# Antibody Fv substitutions at a loop-rich surface of MazF

The surface covered by this antibody Fv consists largely of loops, with a few strand residues and a short helical stretch at one side. It belongs to the putative endoribonuclease MazF from Actinomycetes. All structures and changes in binding described here come from computation, not experiment.

Target sequence: MNRGEIWTVAGGVYAGKPRPAVIVQDDLFDATRSVTVAPMTSALLDAPLMRIRIAGRDGRLSGLDHDSDVMIDKLTTVRRSNVHARVGRLTAEQVVEVERAMMAFLGLAR

Starting Fv: VH: QVQLQESGPGLVKPSETLSLTCAVSGHSIVSSYRWGWIRQPPGRGLEWIGSILYGGPTFTNPSLKSRATISVDTSKNQFSLKLNSVTAADTAVYYCARIRGVELSFEYWGQGTLVTVSS VL: DIQLTQSPSFLSASVGDRVTIICRASQGIVMALAWYQQKPGKAPKLLIYAADDLESGVPSRFSGSGSGTEFTLTISSLQPEDFATYYCQQYLNNLLTFGQGTKVEIK

Structure prediction before any mutation:
Amino acid sequence: MNRGEIWTVAGGVYAGKPRPAVIVQDDLFDATRSVTVAPMTSALLDAPLMRIRIAGRDGRLSGLDHDSDVMIDKLTTVRRSNVHARVGRLTAEQVVEVERAMMAFLGLAR
Amino acid sequence: QVQLQESGPGLVKPSETLSLTCAVSGHSIVSSYRWGWIRQPPGRGLEWIGSILYGGPTFTNPSLKSRATISVDTSKNQFSLKLNSVTAADTAVYYCARIRGVELSFEYWGQGTLVTVSS
Amino acid sequence: DIQLTQSPSFLSASVGDRVTIICRASQGIVMALAWYQQKPGKAPKLLIYAADDLESGVPSRFSGSGSGTEFTLTISSLQPEDFATYYCQQYLNNLLTFGQGTKVEIK
């Protein structure tokens, strides 16, 4: 799994049904037991910098069935064993958008 | 309104290649979904063969991985299965299907086509 | 490889009966399970996904439950059109598997 890919996460703190999440951890840290992700939701919210919209139908790389938001305000670290199925990936432009939003949300782009 | 239709030879000789095509109408195969093949030997259960995410990876049943190839023809809105070196054990009804991206369930199925492997 | 075992393999029932079919997974799959109905000579039809979510257009007499390794499909009041073979399918990871099926016959 690599940064910018979308995978299902289930088990652990994600108890219940599998949910899509974007890998936001840099590929340099590919040997860690856990991985940091940004969860995705179809419960859309127009909140720039906290939510990045990914189109389901026009996002053929994303593999998503519906329009979804990347939740920048919900960054979560999970065990790699709880990351299960590859859904798709973000475009390079979408990865940059997510990176900018994370910097803003964490106060690093002042 | 999504429809899937299998096509290909109904009879294949042992050791040859089984080749099937699934025509998709009412929806583009360059979409947010996976496209897959399932088979069912007469009077037996369902076996997933493999699936392809357009623009992404292919996933194949480990028992068939060395023999099965799935491909896409976007200009014809079709995807295909090739199964090499067939034997009588490969006799089955073959289905194509659309698979959801997150809940990897088989949402729409073709009507199925019987392929018989015999001399 | 995640194996699914259904029980019973065969079930004889009357119209109006409550029918219960069990699917057991060889390892935990959380709630990544679907149920299908198949009538002779027809393609399977999706009934339930995510263990307990009813597919659109499926009658409410069908329900699913369970998580982890044990799952149940229930038909609350069997109808004539429900005599069929039922399959469970797991989708936790990229390698999909089906149960061996449960045939529901008229008594």

Binder residues are marked HC (heavy chain) or LC (light chain), and unmarked residues belong to the target. Numbering is sequential along each chain and follows no antibody scheme. Each mutant is built on and compared with the reference, the best design up to that point.

## The K17 loop and the R60 helix

LC D53I replaces a CDR-L2 aspartate that, like its neighbor LC D52, forms a salt bridge with K17. The mutant is strongly disfavored by the calculation. Its pose is too uncertain to assign contacts, but isoleucine cannot pair with a lysine's charge, so the missing salt bridge is a likely cause.

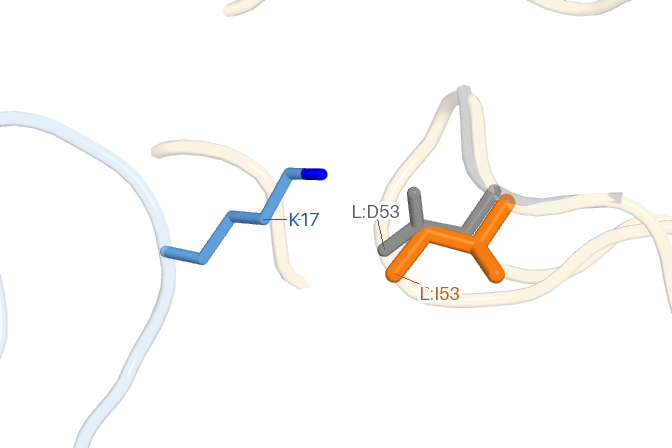
LC D53I near K17, with the mutant laid onto the reference pose and, as in all close-ups, the old side chain gray, the new one orange and target residues blue. Only one of the repeated predictions is pictured each time, with dashes for its possible hydrogen bonds; some don't hold up in repeat predictions, and the text doesn't count them.

HC Y54I alters a CDR-H2 tyrosine that rests against R60. Predicted affinity increases, and the mutant becomes the reference. The isoleucine has no consistent partner, and HC P57 leaves R86. In CDR-H3, however, HC R100 now packs against D65 and the HC V102 backbone hydrogen-bonds to it. The benefit may therefore be indirect, through a small change in how the heavy chain sits.

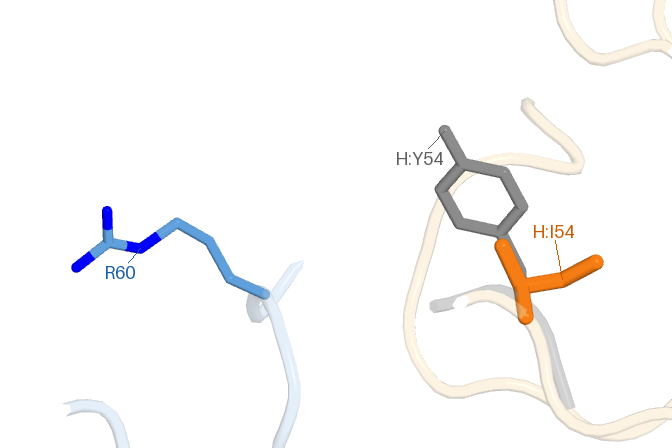
HC Y54I beside R60.

## CDR-H3 and the D65 loop

HC S32A and HC V102L are made together. The serine lies against G63, while the valine contacts P20 and V87 in addition to its backbone bond with D65. The result is a large predicted loss. The alanine still meets G63, but the leucine retains only P20, and the contacts of HC R100 with D65 and LC A32 with P18 disappear. Leucine may fit this hydrophobic patch poorly, although the two substitutions cannot be judged separately.

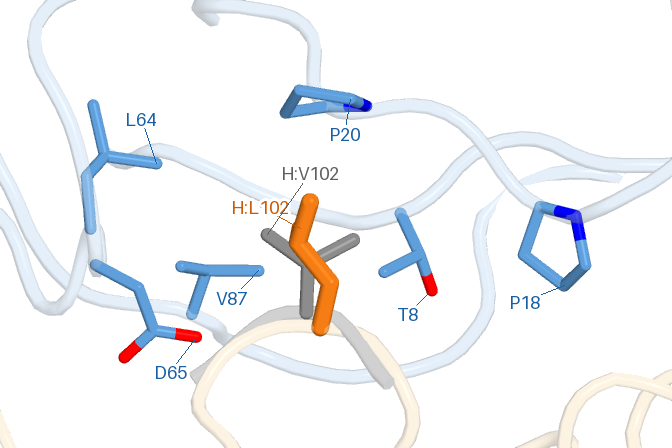
HC V102L among T8, P18, P20, L64, D65 and V87.

HC G101I adds a branched side chain where a glycine hydrogen-bonds to D65 through its backbone. This mutant is predicted to bind much more weakly. The isoleucine reaches G63 and V87, and CDR-H1 gains contacts with L64 and D65. Meanwhile HC residues 100 to 102 lose their hold on D65, and HC V102 leaves V87. The added bulk probably keeps the loop from approaching closely.

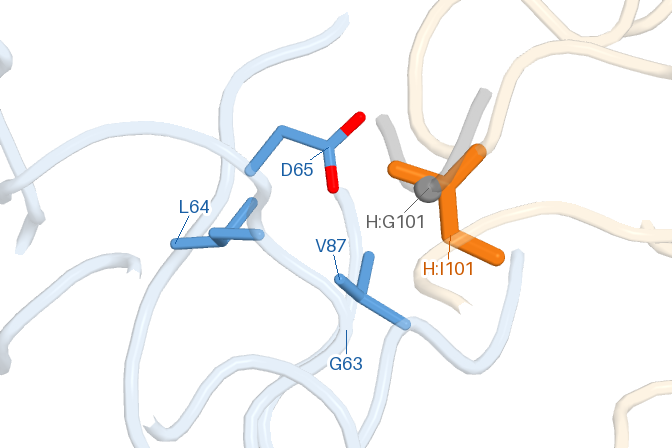
HC G101I with G63, L64, D65 and V87.

The next mutant combines HC G101L, at the same D65-bonded glycine, with HC F59Y, at a phenylalanine that grazes R86. It comes out far behind in the prediction. The tyrosine remains as peripheral as the phenylalanine. The leucine behaves much like the isoleucine, meeting G63 and V87 while both backbone bonds to D65 are lost. That resemblance points to HC position 101, though a contribution from the tyrosine is not excluded.

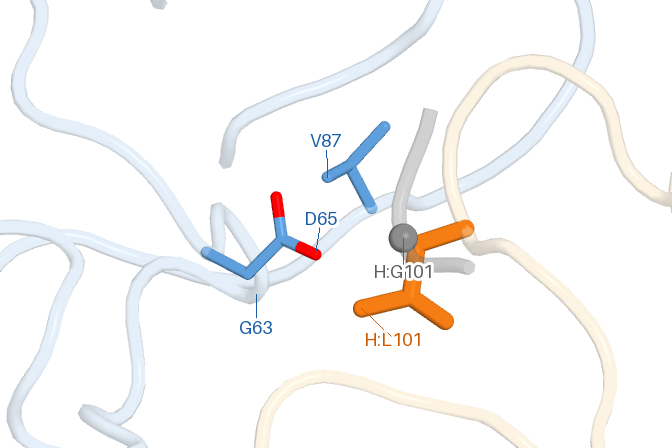
HC G101L with G63, D65 and V87.

HC L104V shortens a CDR-H3 leucine that makes only glancing contact with A85. Predicted affinity decreases. The valine has no persistent target contact, and so small a change explains little. The leucine may also help support its own loop.

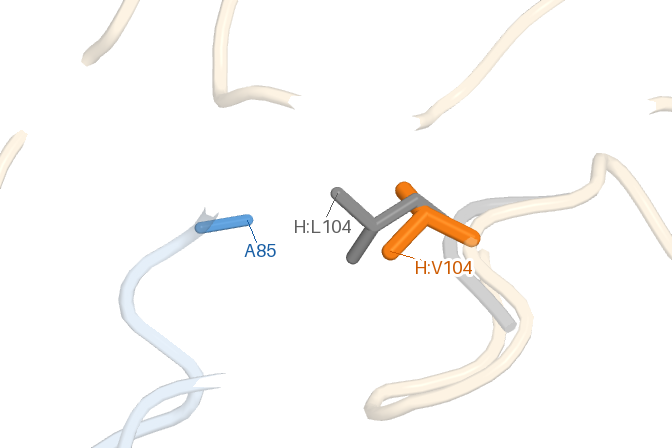
HC L104V near A85.

## Contacts around P18, D65 and H84

LC A50D introduces another acid into CDR-L2, replacing an alanine that packs against K17. The calculation strongly disfavors it. The aspartate keeps the K17 contact and forms a salt bridge with R19, and HC S32 meets L64, but HC R100 and HC V102 disengage from D65. A larger, charged group may be costly to bury here, particularly beside two existing aspartates, even when it finds a partner.

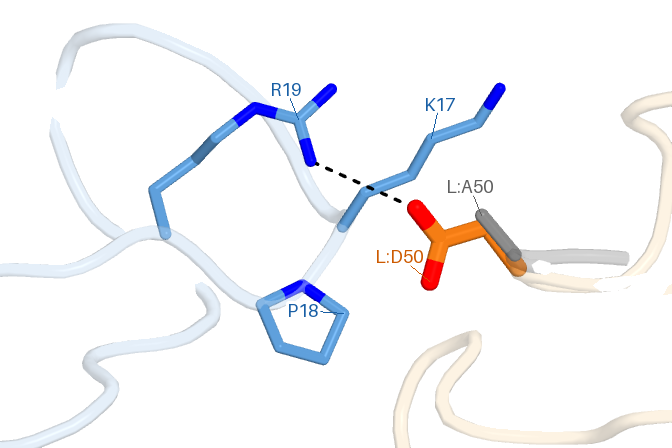
LC A50D with K17, P18 and R19.

HC G101N places a polar side chain on the glycine whose backbone bonds to D65. The mutant is predicted to bind more weakly. The asparagine lies against G63 and hydrogen-bonds to its backbone, yet HC residues 100 to 102 again lose D65. Its polarity may soften the penalty relative to isoleucine, but all three replacements suggest that this position needs glycine's small size or backbone freedom.

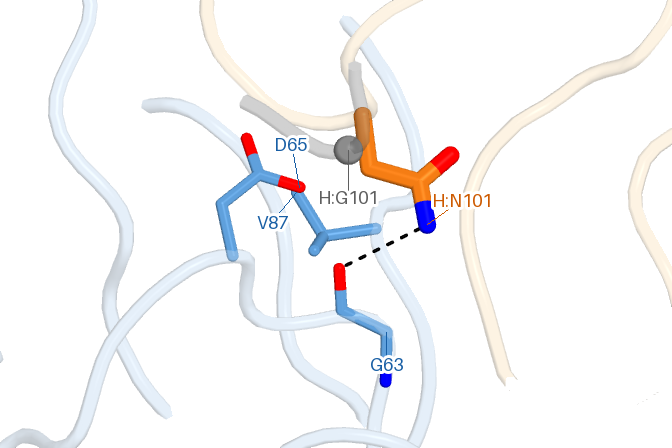
HC G101N with G63, D65 and V87.

LC A32V enlarges an alanine that sits on P18, and the accompanying LC D53A removes a salt bridge to K17. Predicted affinity decreases sharply. No reliable pose emerges, as with the earlier replacement of LC D53. Losing that aspartate could be sufficient, so the effect of the valine remains unresolved.

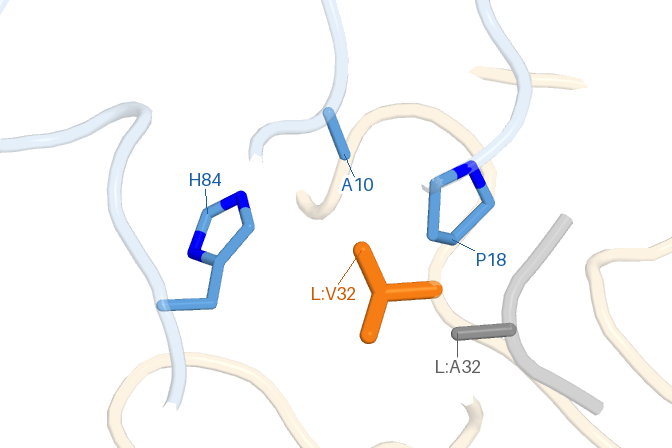
LC A32V with A10, P18 and H84.

LC V30G removes a side chain that covers A10 and G16, while LC L92H changes the leucine lying against H84. Together they give a predicted loss. The histidine keeps that contact and adds a hydrogen bond to H84, but the glycine only brushes G16. Elsewhere, HC R34 bonds to the V87 backbone, HC P57 returns to R86, and HC V102 loses its bond to D65. The new contacts may not repay the nonpolar packing given up, though neither substitution is tested alone.

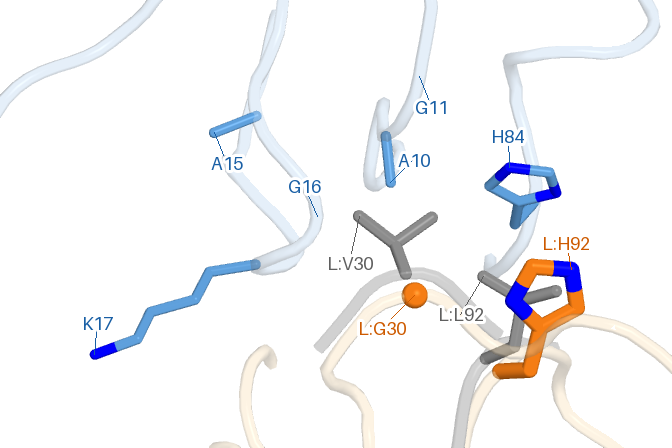
LC L92H and LC V30G with A10, G11, A15, G16, K17 and H84.

HC F106L changes a CDR-H3 phenylalanine that has no regular contact with the target. The mutant comes out behind in the prediction. The leucine is equally remote, but the bond from HC V102 to D65 is absent. A residue at the base of CDR-H3 often packs between the variable domains, so the ring may help position the loop.

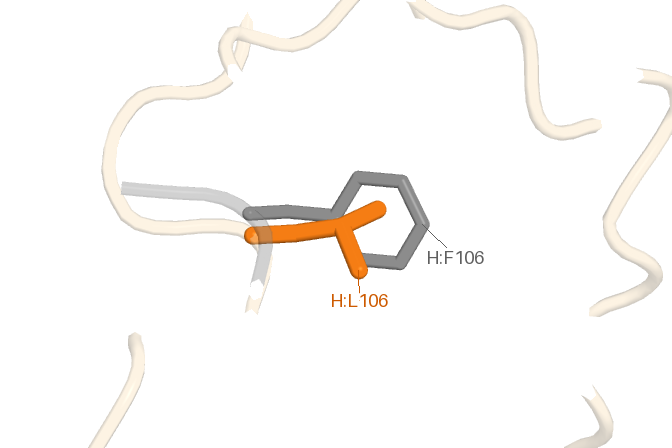
HC F106L, with no target residue close enough to be drawn.

## CDR-H1 and the light-chain contacts

HC S31E puts an acid in place of a CDR-H1 serine that skims G59 and R60. It is favored by the calculation and is carried into the reference. The glutamate lies near R57 and R60, touching them only lightly, so general attraction to these arginines is a plausible explanation. HC R100 and HC V102 lose their D65 contacts here too, which shows that losing those two does not by itself dictate the outcome.

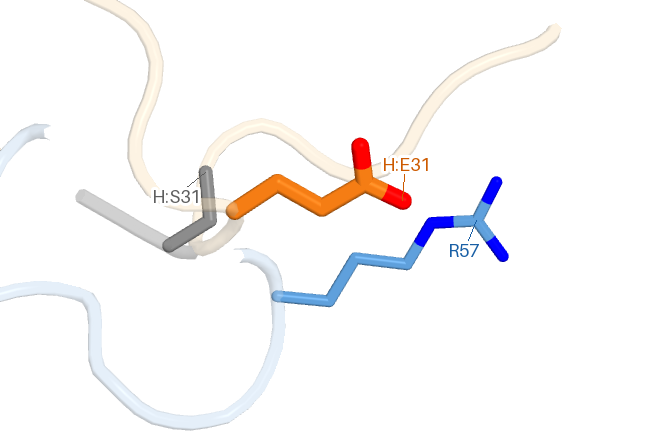
HC S31E near R57, with the previous binder laid onto the new pose.

LC M31Y and LC L92F introduce two aromatic rings. The methionine packs against G16 and K17 and shares a backbone hydrogen bond with G16, while the leucine contacts H84. A large predicted loss follows. Both rings keep the original packing partners, but the G16 bond is gone and LC A32 separates from P18. One or both rings may hold the light chain away from this loop.

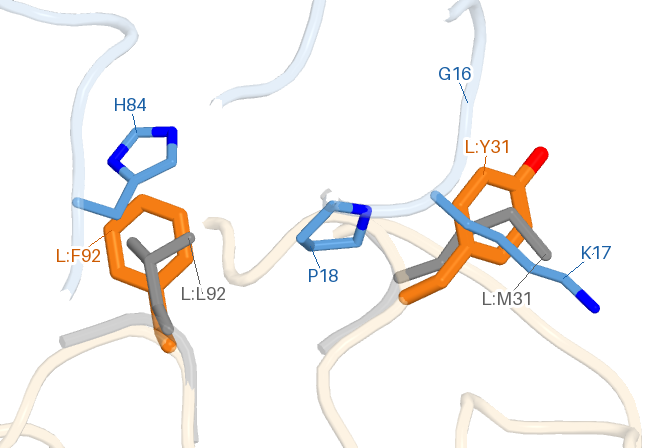
LC M31Y and LC L92F with G16, K17, P18 and H84.

LC D52Q neutralizes the other aspartate paired with K17. Predicted affinity decreases. The glutamine makes no lasting target contact, and although HC R100 regains D65, this apparently does not compensate. The result suggests that K17 is better served by two acidic partners than by one.

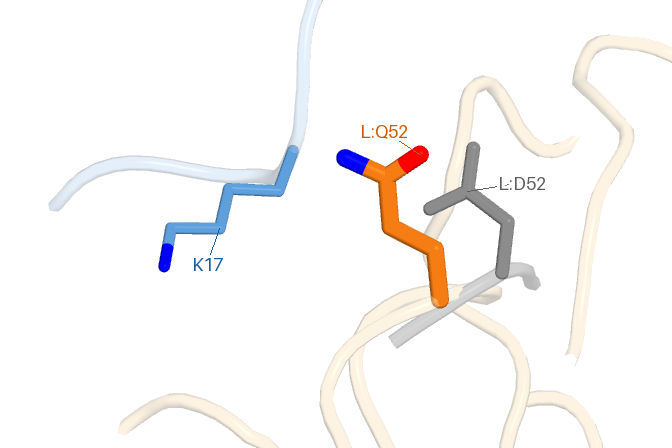
LC D52Q beside K17.

HC Y33K replaces a tyrosine resting on D65, and LC A50W replaces the alanine against K17. The mutant falls far behind in the prediction. The lysine forms no salt bridge with D65 and merely grazes L64. The tryptophan contacts K17 and P18, while LC A32 loses P18. Crowding at LC position 50 would agree with the aspartate result, but the lost tyrosine or a positive charge near the arginine-rich helix could also be responsible.

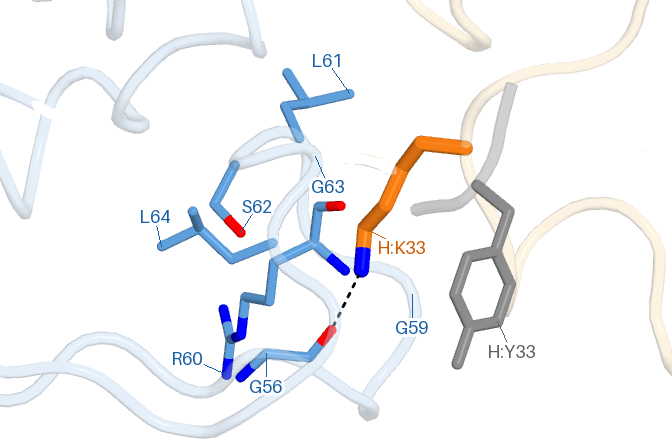
HC Y33K with G56 and residues G59 to L64, with the previous binder laid onto the new pose.

HC S32G is paired with HC I54F. In the current reference, the serine hydrogen-bonds to the backbones of G56 and L64, and the isoleucine just reaches R60. The pair yields a predicted gain and becomes the reference. The new residues make only light contacts, glycine with R60 and L61 and phenylalanine with L61. However, the HC V30 backbone now bonds to R57, and both HC R100 and HC V102 engage D65. Glycine may let CDR-H1 settle differently against the helix, but its contribution cannot be separated from the phenylalanine's.

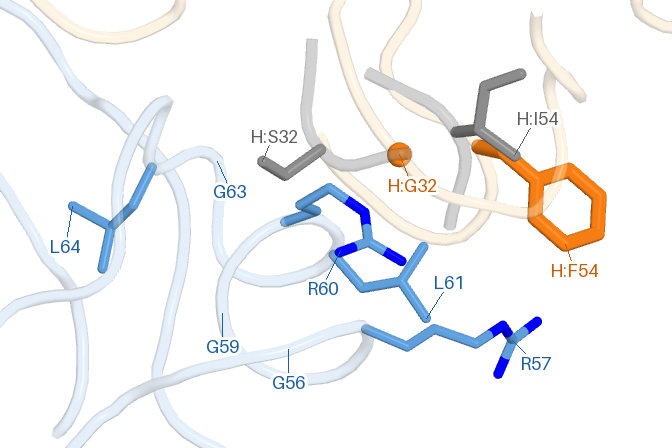
HC S32G and HC I54F with G56, R57, G59, R60, L61, G63 and L64.

LC L92F and LC N94T both alter CDR-L3, where the leucine meets H84 and the asparagine packs against A85 and hydrogen-bonds to the R86 backbone. The mutant is disfavored by the calculation. The phenylalanine keeps H84 and LC V30 gains P18, but the threonine has only marginal contact with A85 and R86. The lost hydrogen bond is a likely cost, although the phenylalanine may share responsibility.

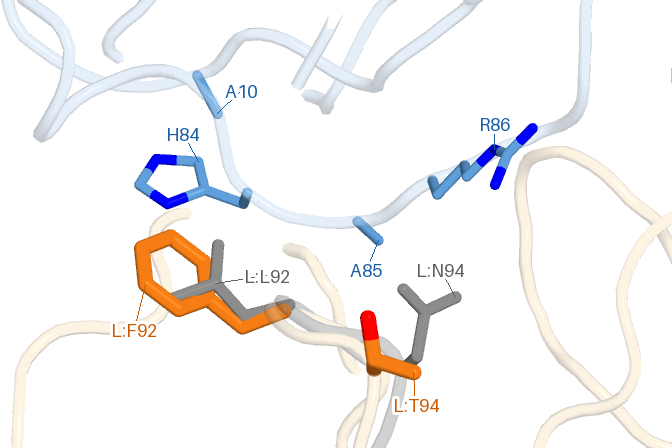
LC L92F and LC N94T with A10, H84, A85 and R86.

## The interface as a whole

The best design is the reference produced by HC S32G and HC I54F. Relative to the start, it carries HC S31E, S32G and Y54F, and it is predicted to bind much more tightly, with a confidently modelled interface. In this structure HC E31 forms a salt bridge with R57, HC Y33 lies against R60, and HC L53 contacts L61.

Final Fv: VH: QVQLQESGPGLVKPSETLSLTCAVSGHSIVEGYRWGWIRQPPGRGLEWIGSILFGGPTFTNPSLKSRATISVDTSKNQFSLKLNSVTAADTAVYYCARIRGVELSFEYWGQGTLVTVSS VL: DIQLTQSPSFLSASVGDRVTIICRASQGIVMALAWYQQKPGKAPKLLIYAADDLESGVPSRFSGSGSGTEFTLTISSLQPEDFATYYCQQYLNNLLTFGQGTKVEIK

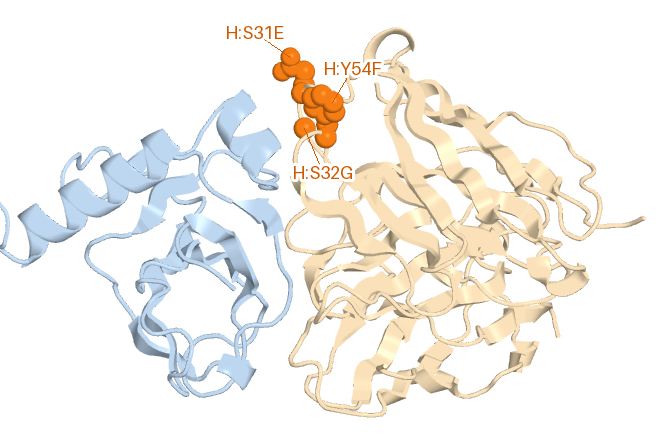
The whole final complex, with the target pale blue, the binder pale orange and side chains that differ from the start shown as orange spheres.

For this target, the predictions favor acids opposite exposed basic residues: LC D52 and LC D53 at K17, and HC E31 at R57. They favor glycine at HC position 101, whose backbone bonds to D65, with HC L104 and HC F106 retained in the same loop. Evidence from paired substitutions also supports HC G32 with HC F54 beside the helix, and compact nonpolar side chains at HC V102 on P20 and V87, LC V30 on A10 and G16, and LC L92 on H84. LC A32 and LC A50 appear best left small against P18 and K17. HC R34 and LC N94 supply hydrogen bonds to the R86 backbone throughout the best design's contact with that loop.

The calculations argue against neutralizing the partners of K17, adding a side chain at HC position 101, or placing bulk against the stretch from G16 to P18. An extra salt bridge or hydrogen bond brings no predicted gain in the mutants where it comes at the expense of this close fit.